# Fitting an antibody to an acylphosphatase

The target is acylphosphatase from Psychrosphaera: MKTYKYIVTGKVQGVWFRKNTKQIATQLGMTGYANNLVTGQVKVMATGTDEQHKELKAFLHVGSENAEVQTVDTEEMPQTSFEDFTTG

The starting antibody Fv, numbered sequentially along each chain (H: marks heavy, L: light, and target residues have no prefix): VH: EVKLVESGGGLVQPGGSRKLSCAASGFTFSNYNMAWVRQAPGKGPEWVAFIKSDGSEKYYADTVTGRFTISRENAKNTLYLEMSSLRSEDTAMYYCARYLGGDLPWYFIHYWGQGTSVTVSS VL: DVVMTQTPLSLPVSLGDQASISCRSSQSLLHSNGNTLLHWYLQKPGQSPKLLIYKVSILDSGVPDRFSGSGSGTDFTLKISRVEAEDLGVYFCSQTVQLPYTFGGGTKLEIK

Structure prediction before any mutation:
């Protein structure tokens, strides 16, 4: 189990991106959160297996139907336990 | 580990029928849209059929419409392709294909199965 | 249908060479949502295809950074900066802008 921070840049707020991220992360069995930042980015913190992170990262680069993702900046974080996957 | 294992291929005469199966493991099958993709010897892949995760929508290539039927049994983690009125042009390796989960657009195939060979010859 | 044309059909190389594979589409692969939906797959000898690059330039997890993708509109390129033995096989481009989703005919990367 590893925790990663993903900073998603692009047209990613107001397009259901966080809702779809929560749906995918929950279906994968991951925990964490997806939060809007004041910069217009979305910050995703997720804890899961390497395979789960591979699938989540591919989703984050695709995004929701109306999202336009430019970059996904990835940083490994100290392992962190979350109860579920939330949005904010 | 995502695993997709196709079976049911083999030699068949023109006009014959075959039913292919794809056993899925390592993920929650019912959350994923699926497809069949075929590849004739020495050629690029050809998308054949698509089915939504819940089975509610199905799409077919024009080359197979009316002859092939895609289906799934989510309780058994199995994808199917029923093929009828087979022609020599249907000779190919047939792959089970998995997309990203959820309500995502169908942008690309994330995982391919091992493939099962179908040869249509008299 | 969107026709995908790859050149060359065969690309003989020595290990350590740079390699460049072209993919052209019969129409723009820019989707109305702003995404360019061009992807690359590698089929190693005796194996099924595997995703290599999606949305022109994004490497799938675990793909070495010696691979890169570029292009826009109708013209796309896959590059390998230093070819290794594990890179040998057939490379396919693919579009998912419109149904039916289509693939190129492939480029075989092989040793001279």
């Amino acid at each position: 189990m590893k925790t990663y921070k993903y900073i998603v840049t692009g047209k990613v707020q107001g397009v259901w991106f966080r809702k779809n991220t929560k749906q995918i992360a929950t279906q994968l069995g991951m925990t964490g959160y997806a939060n809007n930042l004041v910069t217009g980015q979305v910050k995703v913190m997720a804890t899961g297996t390497d395979e789960q992170h591979k699938e989540l990262k591919a989703f984050l680069h695709v995004g929701s139907e109306n999202a336009e993702v430019q970059t996904v900046d990835t940083e490994e974080m100290p392992q962190t336990s979350f109860e579920d996957f939330t949005t904010g | 580990e995502v695993k997709l294992v196709e079976s049911g291929g083999g030699l068949v005469q023109p006009g014959g029928s075959r039913k292919l199966s794809c056993a899925a493991s390592g993920f929650t099958f019912s959350n994923y849209n699926m497809a069949w993709v075929r590849q004739a010897p020495g050629k690029g892949p050809e998308w054949v059929a698509f089915i939504k995760s819940d089975g509610s929508e199905k799409y077919y290539a024009d080359t197979v419409t009316g002859r092939f039927t895609i289906s799934r049994e989510n309780a058994k983690n199995t994808l199917y392709l029923e093929m009828s009125s087979l022609r020599s042009e249907d000779t190919a390796m047939y792959y089970c294909a998995r997309y990203l989960g959820g309500d995502l657009p169908w942008y690309f195939i994330h995982y391919w199965g091992q493939g099962t060979s179908v040869t249509v010859s008299s | 249908d969107v026709v995908m044309t790859q050149t060359p059909l065969s690309l003989p190389v020595s290990l350590g060479d740079q390699a460049s594979i072209s993919c052209r589409s019969s129409q723009s692969l820019l989707h109305s949502n702003g995404n360019t939906l061009l992807h690359w797959y590698l089929q190693k000898p005796g194996q099924s295809p595997k995703l290599l690059i999606y949305k022109v330039s994004i490497l799938d997890s675990g793909v070495p950074d010696r691979f890169s993708g570029s292009g826009s509109g109708t013209d796309f390129t896959l590059k390998i900066s230093r070819v290794e033995a594990e890179d040998l096989g057939v490379y396919f481009c693919s579009q998912t802008v419109q149904l039916p989703y289509t693939f190129g005919g492939g480029t075989k990367l092989e040793i001279k």

All structures and effects here come from computational prediction and may not reflect real binding.

## Around Lys54

How does L:S61D affect the bound state? Its predicted stability is unaltered. This CDR-L2 position rests against the target's Lys54 as either serine or aspartate, and the added charge finds no salt bridge. The starting design remains the running best.

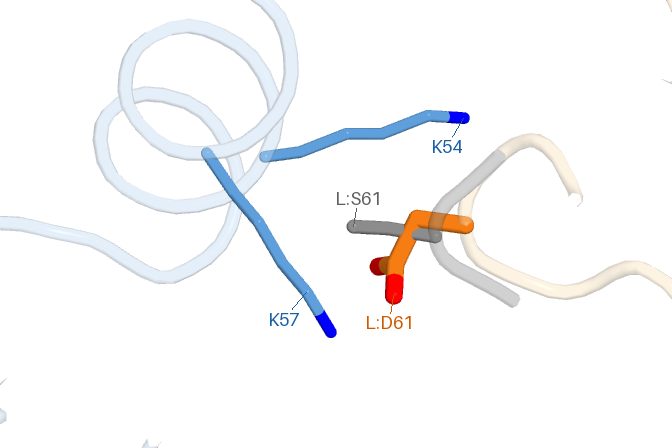
L:S61D beside Lys54 and Lys57, with the old side chain gray, the new one orange and target residues blue. Dashes in these pictures mark polar contacts in a single prediction; the text goes by what most predictions agree on, which may be fewer bonds.

Does H:H110F compromise binding relative to the running best? No, the prediction improves, and the mutation stays. In CDR-H3, histidine packs only on Glu55, while phenylalanine spans Lys54, Glu55 and Ala58. The larger, nonpolar ring probably suits this stretch of helix because even charged side chains have greasy stems to cover.

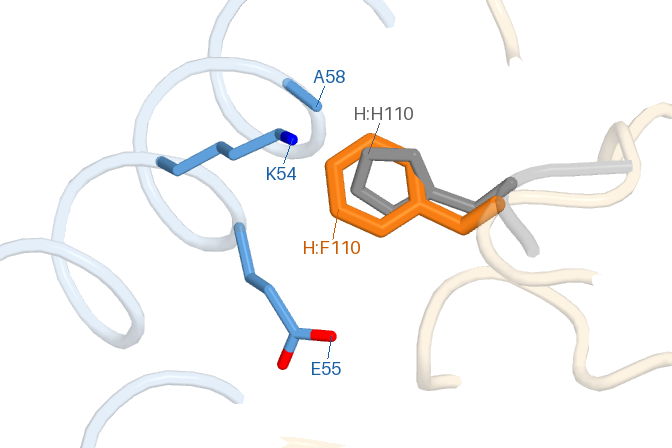
H:H110F with Lys54, Glu55 and Ala58.

On this new background, does L:S61D loosen the hold on the target? No, the modelled hold is about the same. Aspartate now adds a salt bridge to Lys57, and H:Pro105 meets Glu65, but the mutation is not kept. Exposed charge pairs often gain little because water competes for both partners.

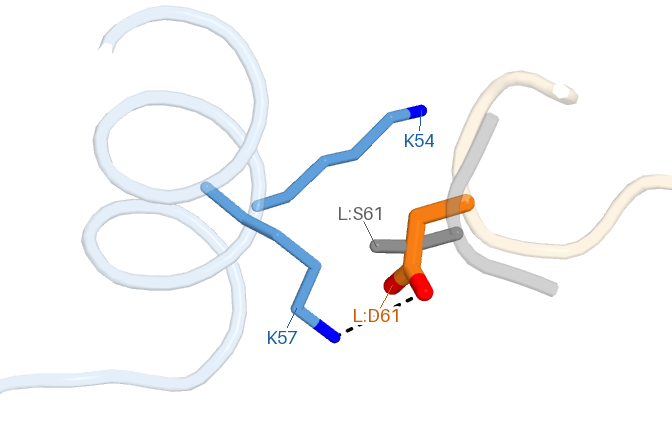
L:S61D with Lys54 and Lys57.

## CDR-H3 along Glu55 to Ser64

Weaker or stronger: the binder with H:R98L, H:G102S and H:L104Q? Far weaker in the prediction, with no reliable placement on the target. Previously, H:Arg98 paired with Glu55, H:Gly102 grazed Ile24 and Gln27, and H:Leu104 lay against Ser64. Leucine cannot replace the salt bridge, though any of these mutations could contribute.

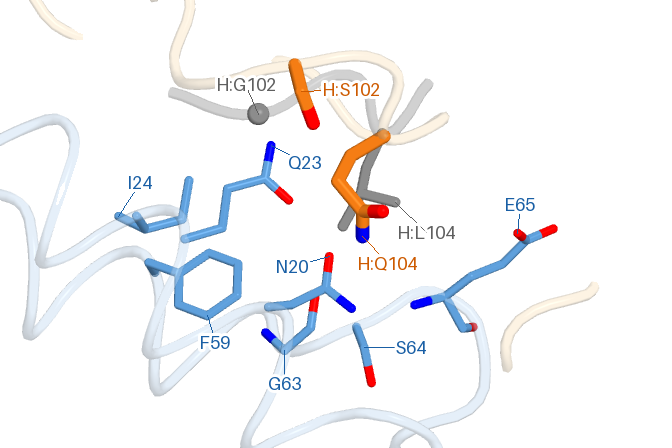
H:L104Q and H:G102S, laid onto the earlier pose, near Ile24, Phe59 and Ser64.

What do H:L100M, H:Y107E and H:F108S do to the bound state? It is predicted to be greatly destabilised, and the arrangement is again uncertain. H:Leu100 had covered Glu55, Ala58 and Phe59, with both aromatics on Val62. Swapping those rings for polar groups plausibly strips away hydrophobic packing.

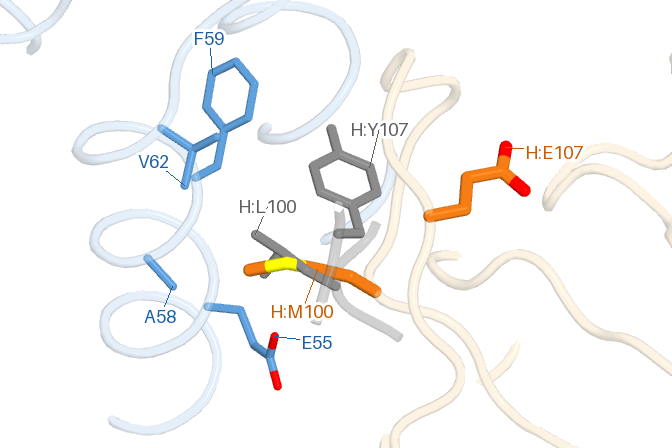
H:L100M and H:Y107E with Glu55, Ala58, Phe59 and Val62.

Does H:Y107F alone compromise binding? No, it roughly matches the running best in the prediction and is set aside. Phenylalanine loses tyrosine's steady contact with Val62, suggesting that neither this contact nor the hydroxyl matters much.

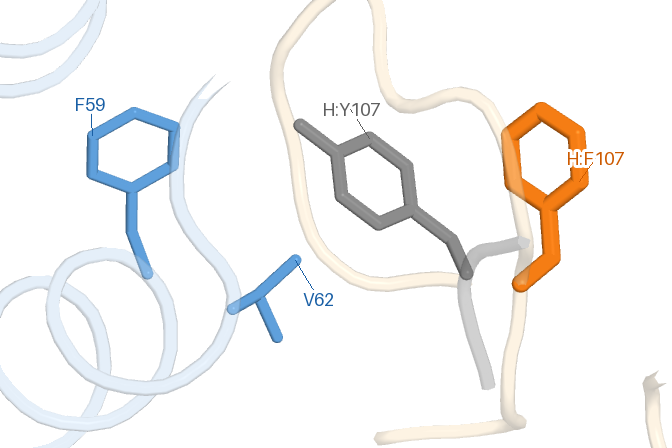
H:Y107F near Phe59 and Val62.

## The Ile24 helix and its neighbours

Do H:G101L, L:D60Q and L:S61D reduce the binder's grip? No, the computed grip becomes firmer, and all three carry forward. Where glycine only brushed Ile24, H:Leu101 nestles against Ile24, Gln27 and Leu28, a largely hydrophobic patch. L:Gln60 trades aspartate's salt bridge with Lys54 for packing, L:Asp61 pairs with Lys57, and H:Tyr111 gains packing on Glu51. The leucine is an appealing explanation, but this step does not isolate it.

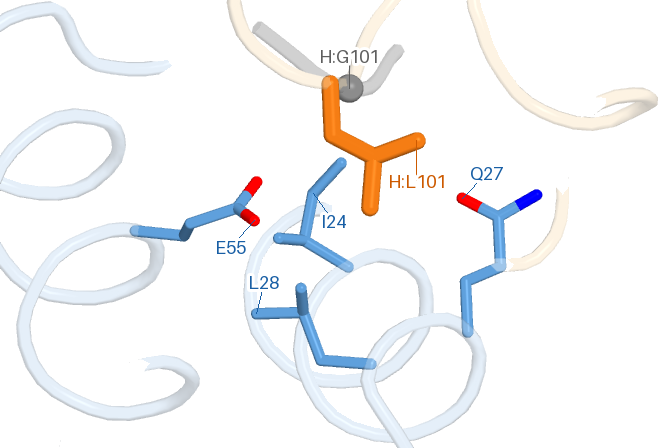
H:G101L with Ile24, Gln27, Leu28 and Glu55.

Is the binder weaker or stronger with H:N31S, H:L101H and L:D61E? Weaker, the model predicts. H:His101 hydrogen-bonds to Gln27 but gives up Leu28, H:Ser31 loses a faint touch on Gln27, and L:Glu61 preserves aspartate's contacts. The new hydrogen bond may be poor compensation for lost nonpolar packing.

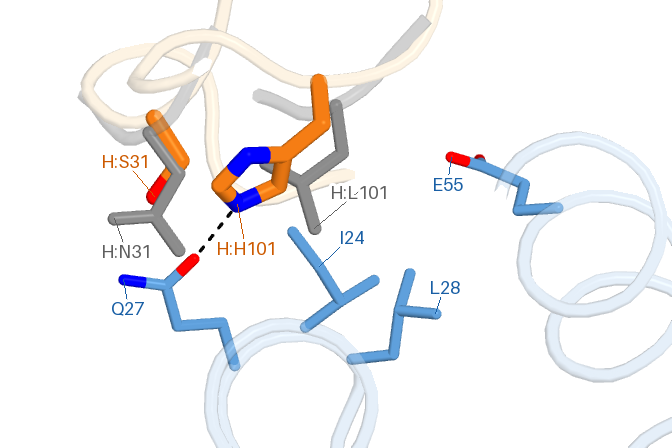
H:L101H and H:N31S with Ile24, Gln27, Leu28 and Glu55.

How would you characterise the impact of H:L104Y? The modelled bound state is essentially unaltered, so leucine stays. Tyrosine gives up leucine's packing on Ser64 and Glu65, implying that this target loop contributes little through H:104.

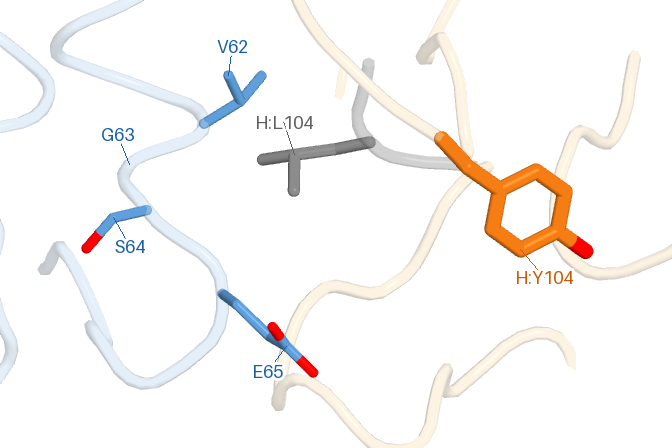
H:L104Y beside the stretch from Val62 to Glu65.

Does H:G102R compromise binding? Yes, severely, according to the prediction. Glycine skims Ile24, while arginine merely skims Gln27, and H:Leu104 shifts from Ser64 and Glu65 to Ile24 and Phe59. That rearrangement suggests the loop depends on glycine's small size or backbone freedom.

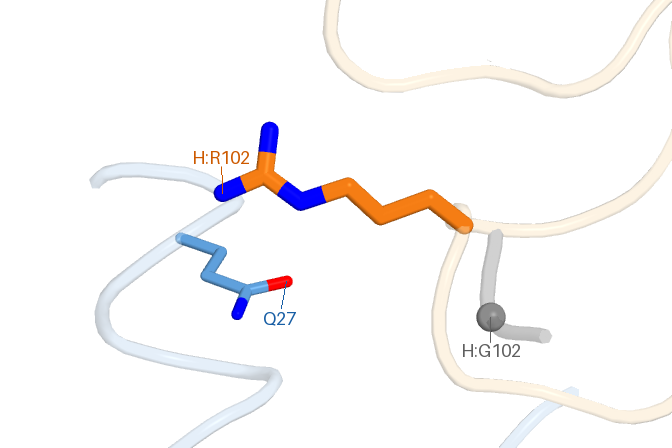
H:G102R near Gln27, with the old binder laid onto the new pose.

Does H:L101T loosen the hold? Yes, the expected hold is reduced. Threonine keeps Ile24 and Leu28 but exchanges Gln27 for Glu55, while H:Leu104 moves from Ser64 and Glu65 to Phe59. This single mutation shows that leucine matters here, probably because it fills the patch better than a shorter, more polar residue.

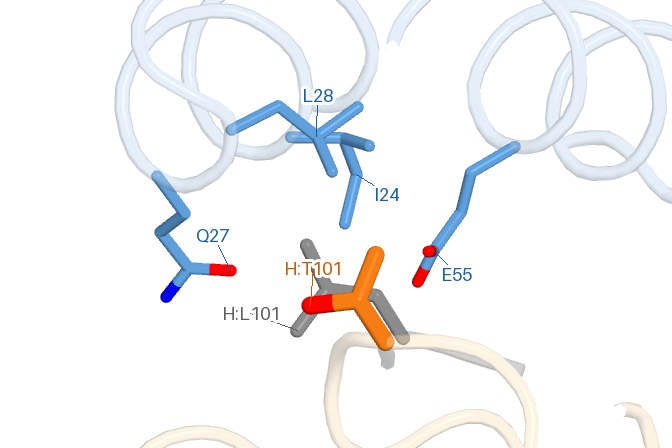
H:L101T with Ile24, Gln27, Leu28 and Glu55.

## The helical face from Glu51 to Val62

Weaker or stronger with H:Y32F, H:L104F and H:Y111A? Much weaker, as modelled. Removing the hydroxyl at H:32 in CDR-H1 ends a hydrogen bond to Glu55, leaving only glancing contacts. H:Ala111 loses tyrosine's hydrogen bond and packing with Glu51, while H:Phe104 keeps Glu65 but not Ser64. Since H:104 tolerates an aromatic, the lost glutamate partners are likelier causes.

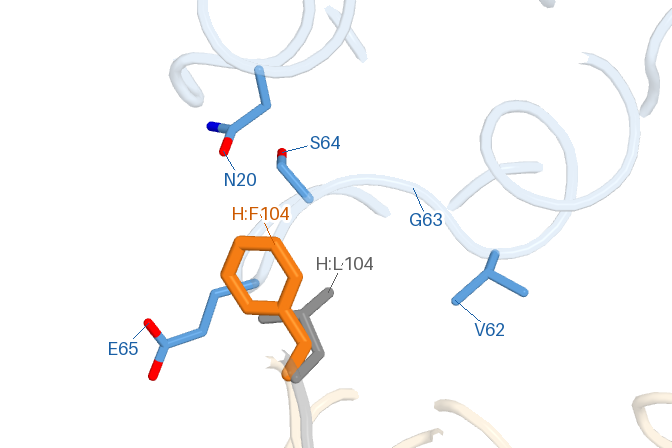
H:L104F with Asn20 and the stretch from Val62 to Glu65.

How does the bound state respond to H:L100I, H:G102K and H:F110W? It is sharply destabilised in the prediction, which settles on no trustworthy arrangement. Beforehand, H:Leu100 sat on Ala58 and Val62, H:Gly102 brushed Ile24, and H:Phe110 covered Lys54, Glu55 and Ala58. Lysine at H:102 echoes the costly arginine, although altered branching at H:100 or extra bulk at H:110 could also hurt.

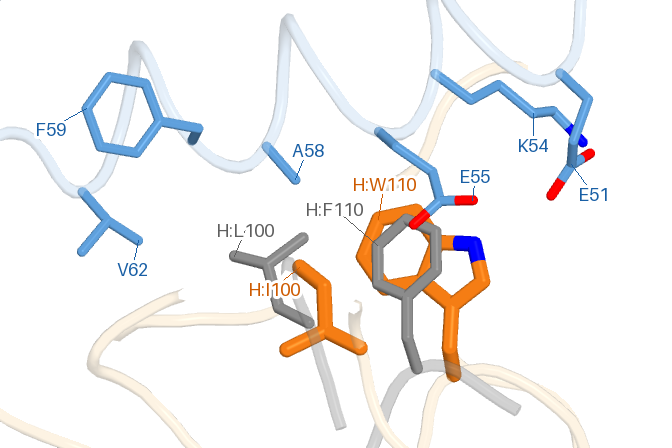
H:F110W and H:L100I with Lys54, Glu55, Ala58, Phe59 and Val62.

Do H:L101W, H:F110Y and L:K55R compromise binding? Yes, the predicted loss is large. H:Trp101 reaches Gln23 and Phe59 and hydrogen-bonds to Gln27, but leaves Leu28. H:Tyr110 bonds to the Lys54 backbone yet keeps only Ala58 for packing. L:Arg55 preserves lysine's contacts with His61 and Val62. Packing by H:Tyr111 and L:Gln60 also fades, so the bigger rings may disturb the overall fit.

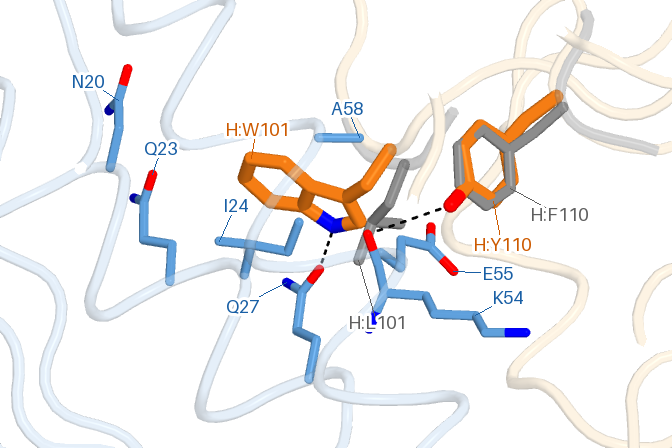
H:L101W and H:F110Y with Gln23, Ile24, Gln27, Lys54, Glu55 and Ala58.

## Around Val62 and the interface rim

Do H:Y107L, L:V97L and L:L99Y weaken the hold? No, it is predicted to become firmer, and this becomes the running best. H:Leu107 just grazes Val62, where tyrosine by now has no steady contact, and H:Leu104 leaves Ser64. Neither CDR-L3 position steadily touches the target before or after. The contacts do not explain the gain.

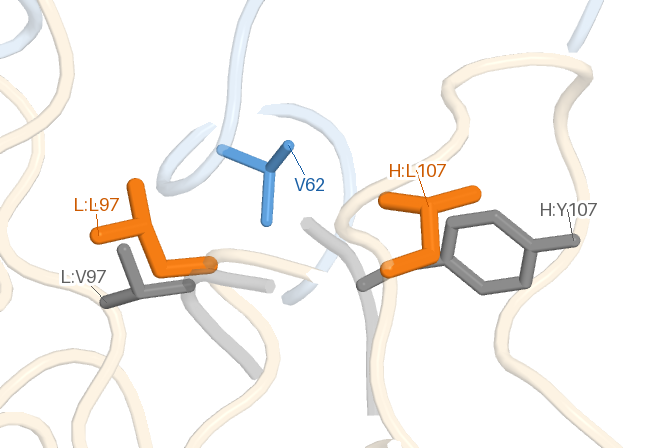
H:Y107L and L:V97L, shown with Val62.

Weaker or stronger with H:L107W, H:F110T and L:K55Y? The computed binding is far weaker. H:Trp107 loses the slight touch on Val62, and H:Thr110 loses all of phenylalanine's packing. L:Tyr55 retains Val62 but drops lysine's hydrogen bond to the His61 backbone, and L:Asn33 loses its bond to the Glu65 backbone. New Glu55 contacts from H:Leu100 and H:Leu101 apparently cannot compensate.

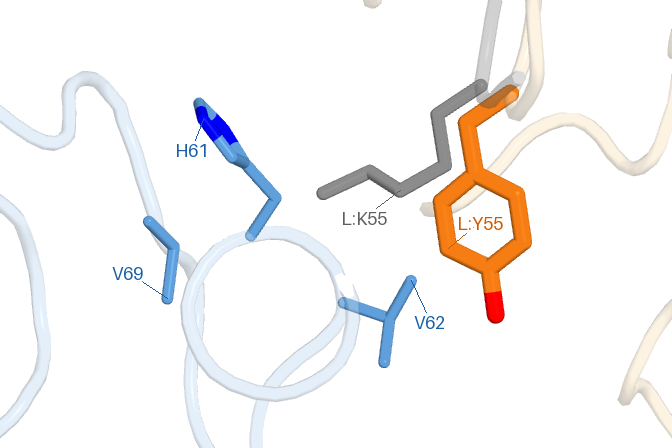
L:K55Y with His61, Val62 and Val69.

What is the impact of H:W106H, L:I58V and L:D61S on the bound state? Its predicted stability barely changes, and the running best stands. H:His106 loses tryptophan's packing on Val62, L:Val58 still meets His61, and H:Leu104 regains Ser64. L:Ser61 keeps Lys54 but forfeits the Lys57 salt bridge, which again looks dispensable.

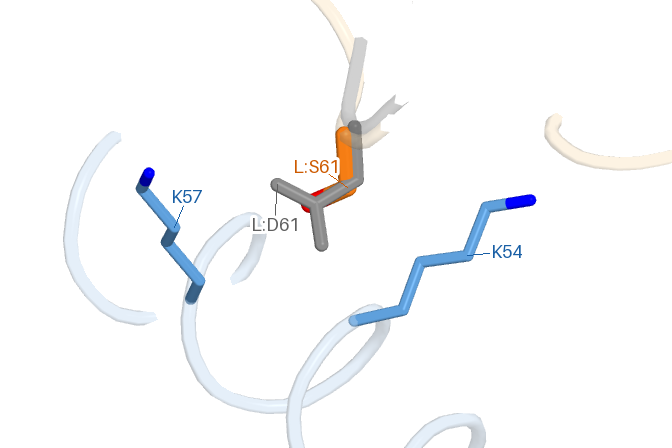
L:D61S with Lys54 and Lys57.

Do H:N31P, H:R98G and H:L100M compromise binding? Yes, the prediction worsens. H:Pro31 grazes Gln27 as asparagine did, H:Met100 extends leucine's packing from Ala58 to Phe59 and Val62, and H:Tyr111 picks up Glu55. But glycine erases H:Arg98's salt bridge to Glu55, a plausible source of the loss.

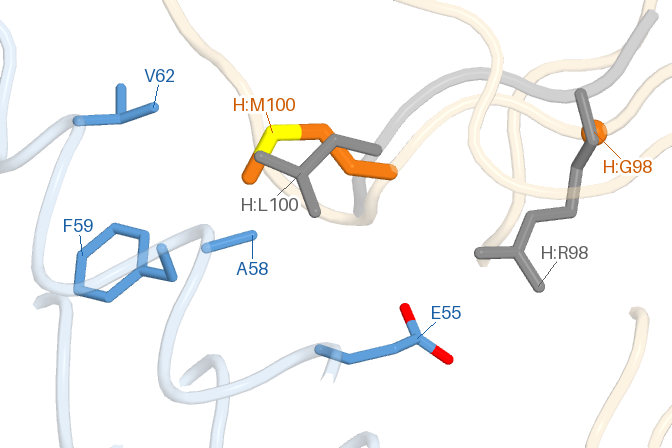
H:L100M and H:R98G with Glu55, Ala58, Phe59 and Val62.

## What this target wants

The best design carries H:G101L, H:Y107L, H:H110F, L:D60Q, L:S61D, L:V97L and L:L99Y. It is predicted to bind far better than the start, with a confidently modelled interface.

Its sequence is: VH: EVKLVESGGGLVQPGGSRKLSCAASGFTFSNYNMAWVRQAPGKGPEWVAFIKSDGSEKYYADTVTGRFTISRENAKNTLYLEMSSLRSEDTAMYYCARYLLGDLPWLFIFYWGQGTSVTVSS VL: DVVMTQTPLSLPVSLGDQASISCRSSQSLLHSNGNTLLHWYLQKPGQSPKLLIYKVSILQDGVPDRFSGSGSGTDFTLKISRVEAEDLGVYFCSQTLQYPYTFGGGTKLEIK

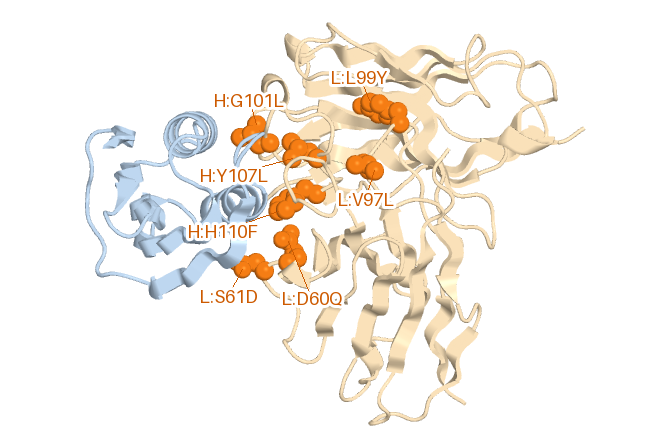
The final complex, with the target pale blue, the binder pale orange and changed side chains as orange spheres.

The predictions most clearly favor well-fitted hydrophobic side chains: phenylalanine at H:110 across Lys54, Glu55 and Ala58, and leucine at H:101 against Ile24, Gln27 and Leu28. H:Leu100 and H:Phe108 extend that packing over Ala58 and Val62, though neither is tested alone.

They also favor keeping the polar partners, on evidence from combined mutations: H:Arg98 and H:Tyr32 for Glu55, H:Tyr111 for Glu51, and a basic hydrogen-bond donor at L:55 for the His61 backbone. H:104, H:107 and L:61 appear more forgiving.

The predictions argue against replacing H:Gly102, especially with a long charged residue, against small polar or oversized side chains at H:101 and H:110, and against giving up snug packing just to gain a hydrogen bond.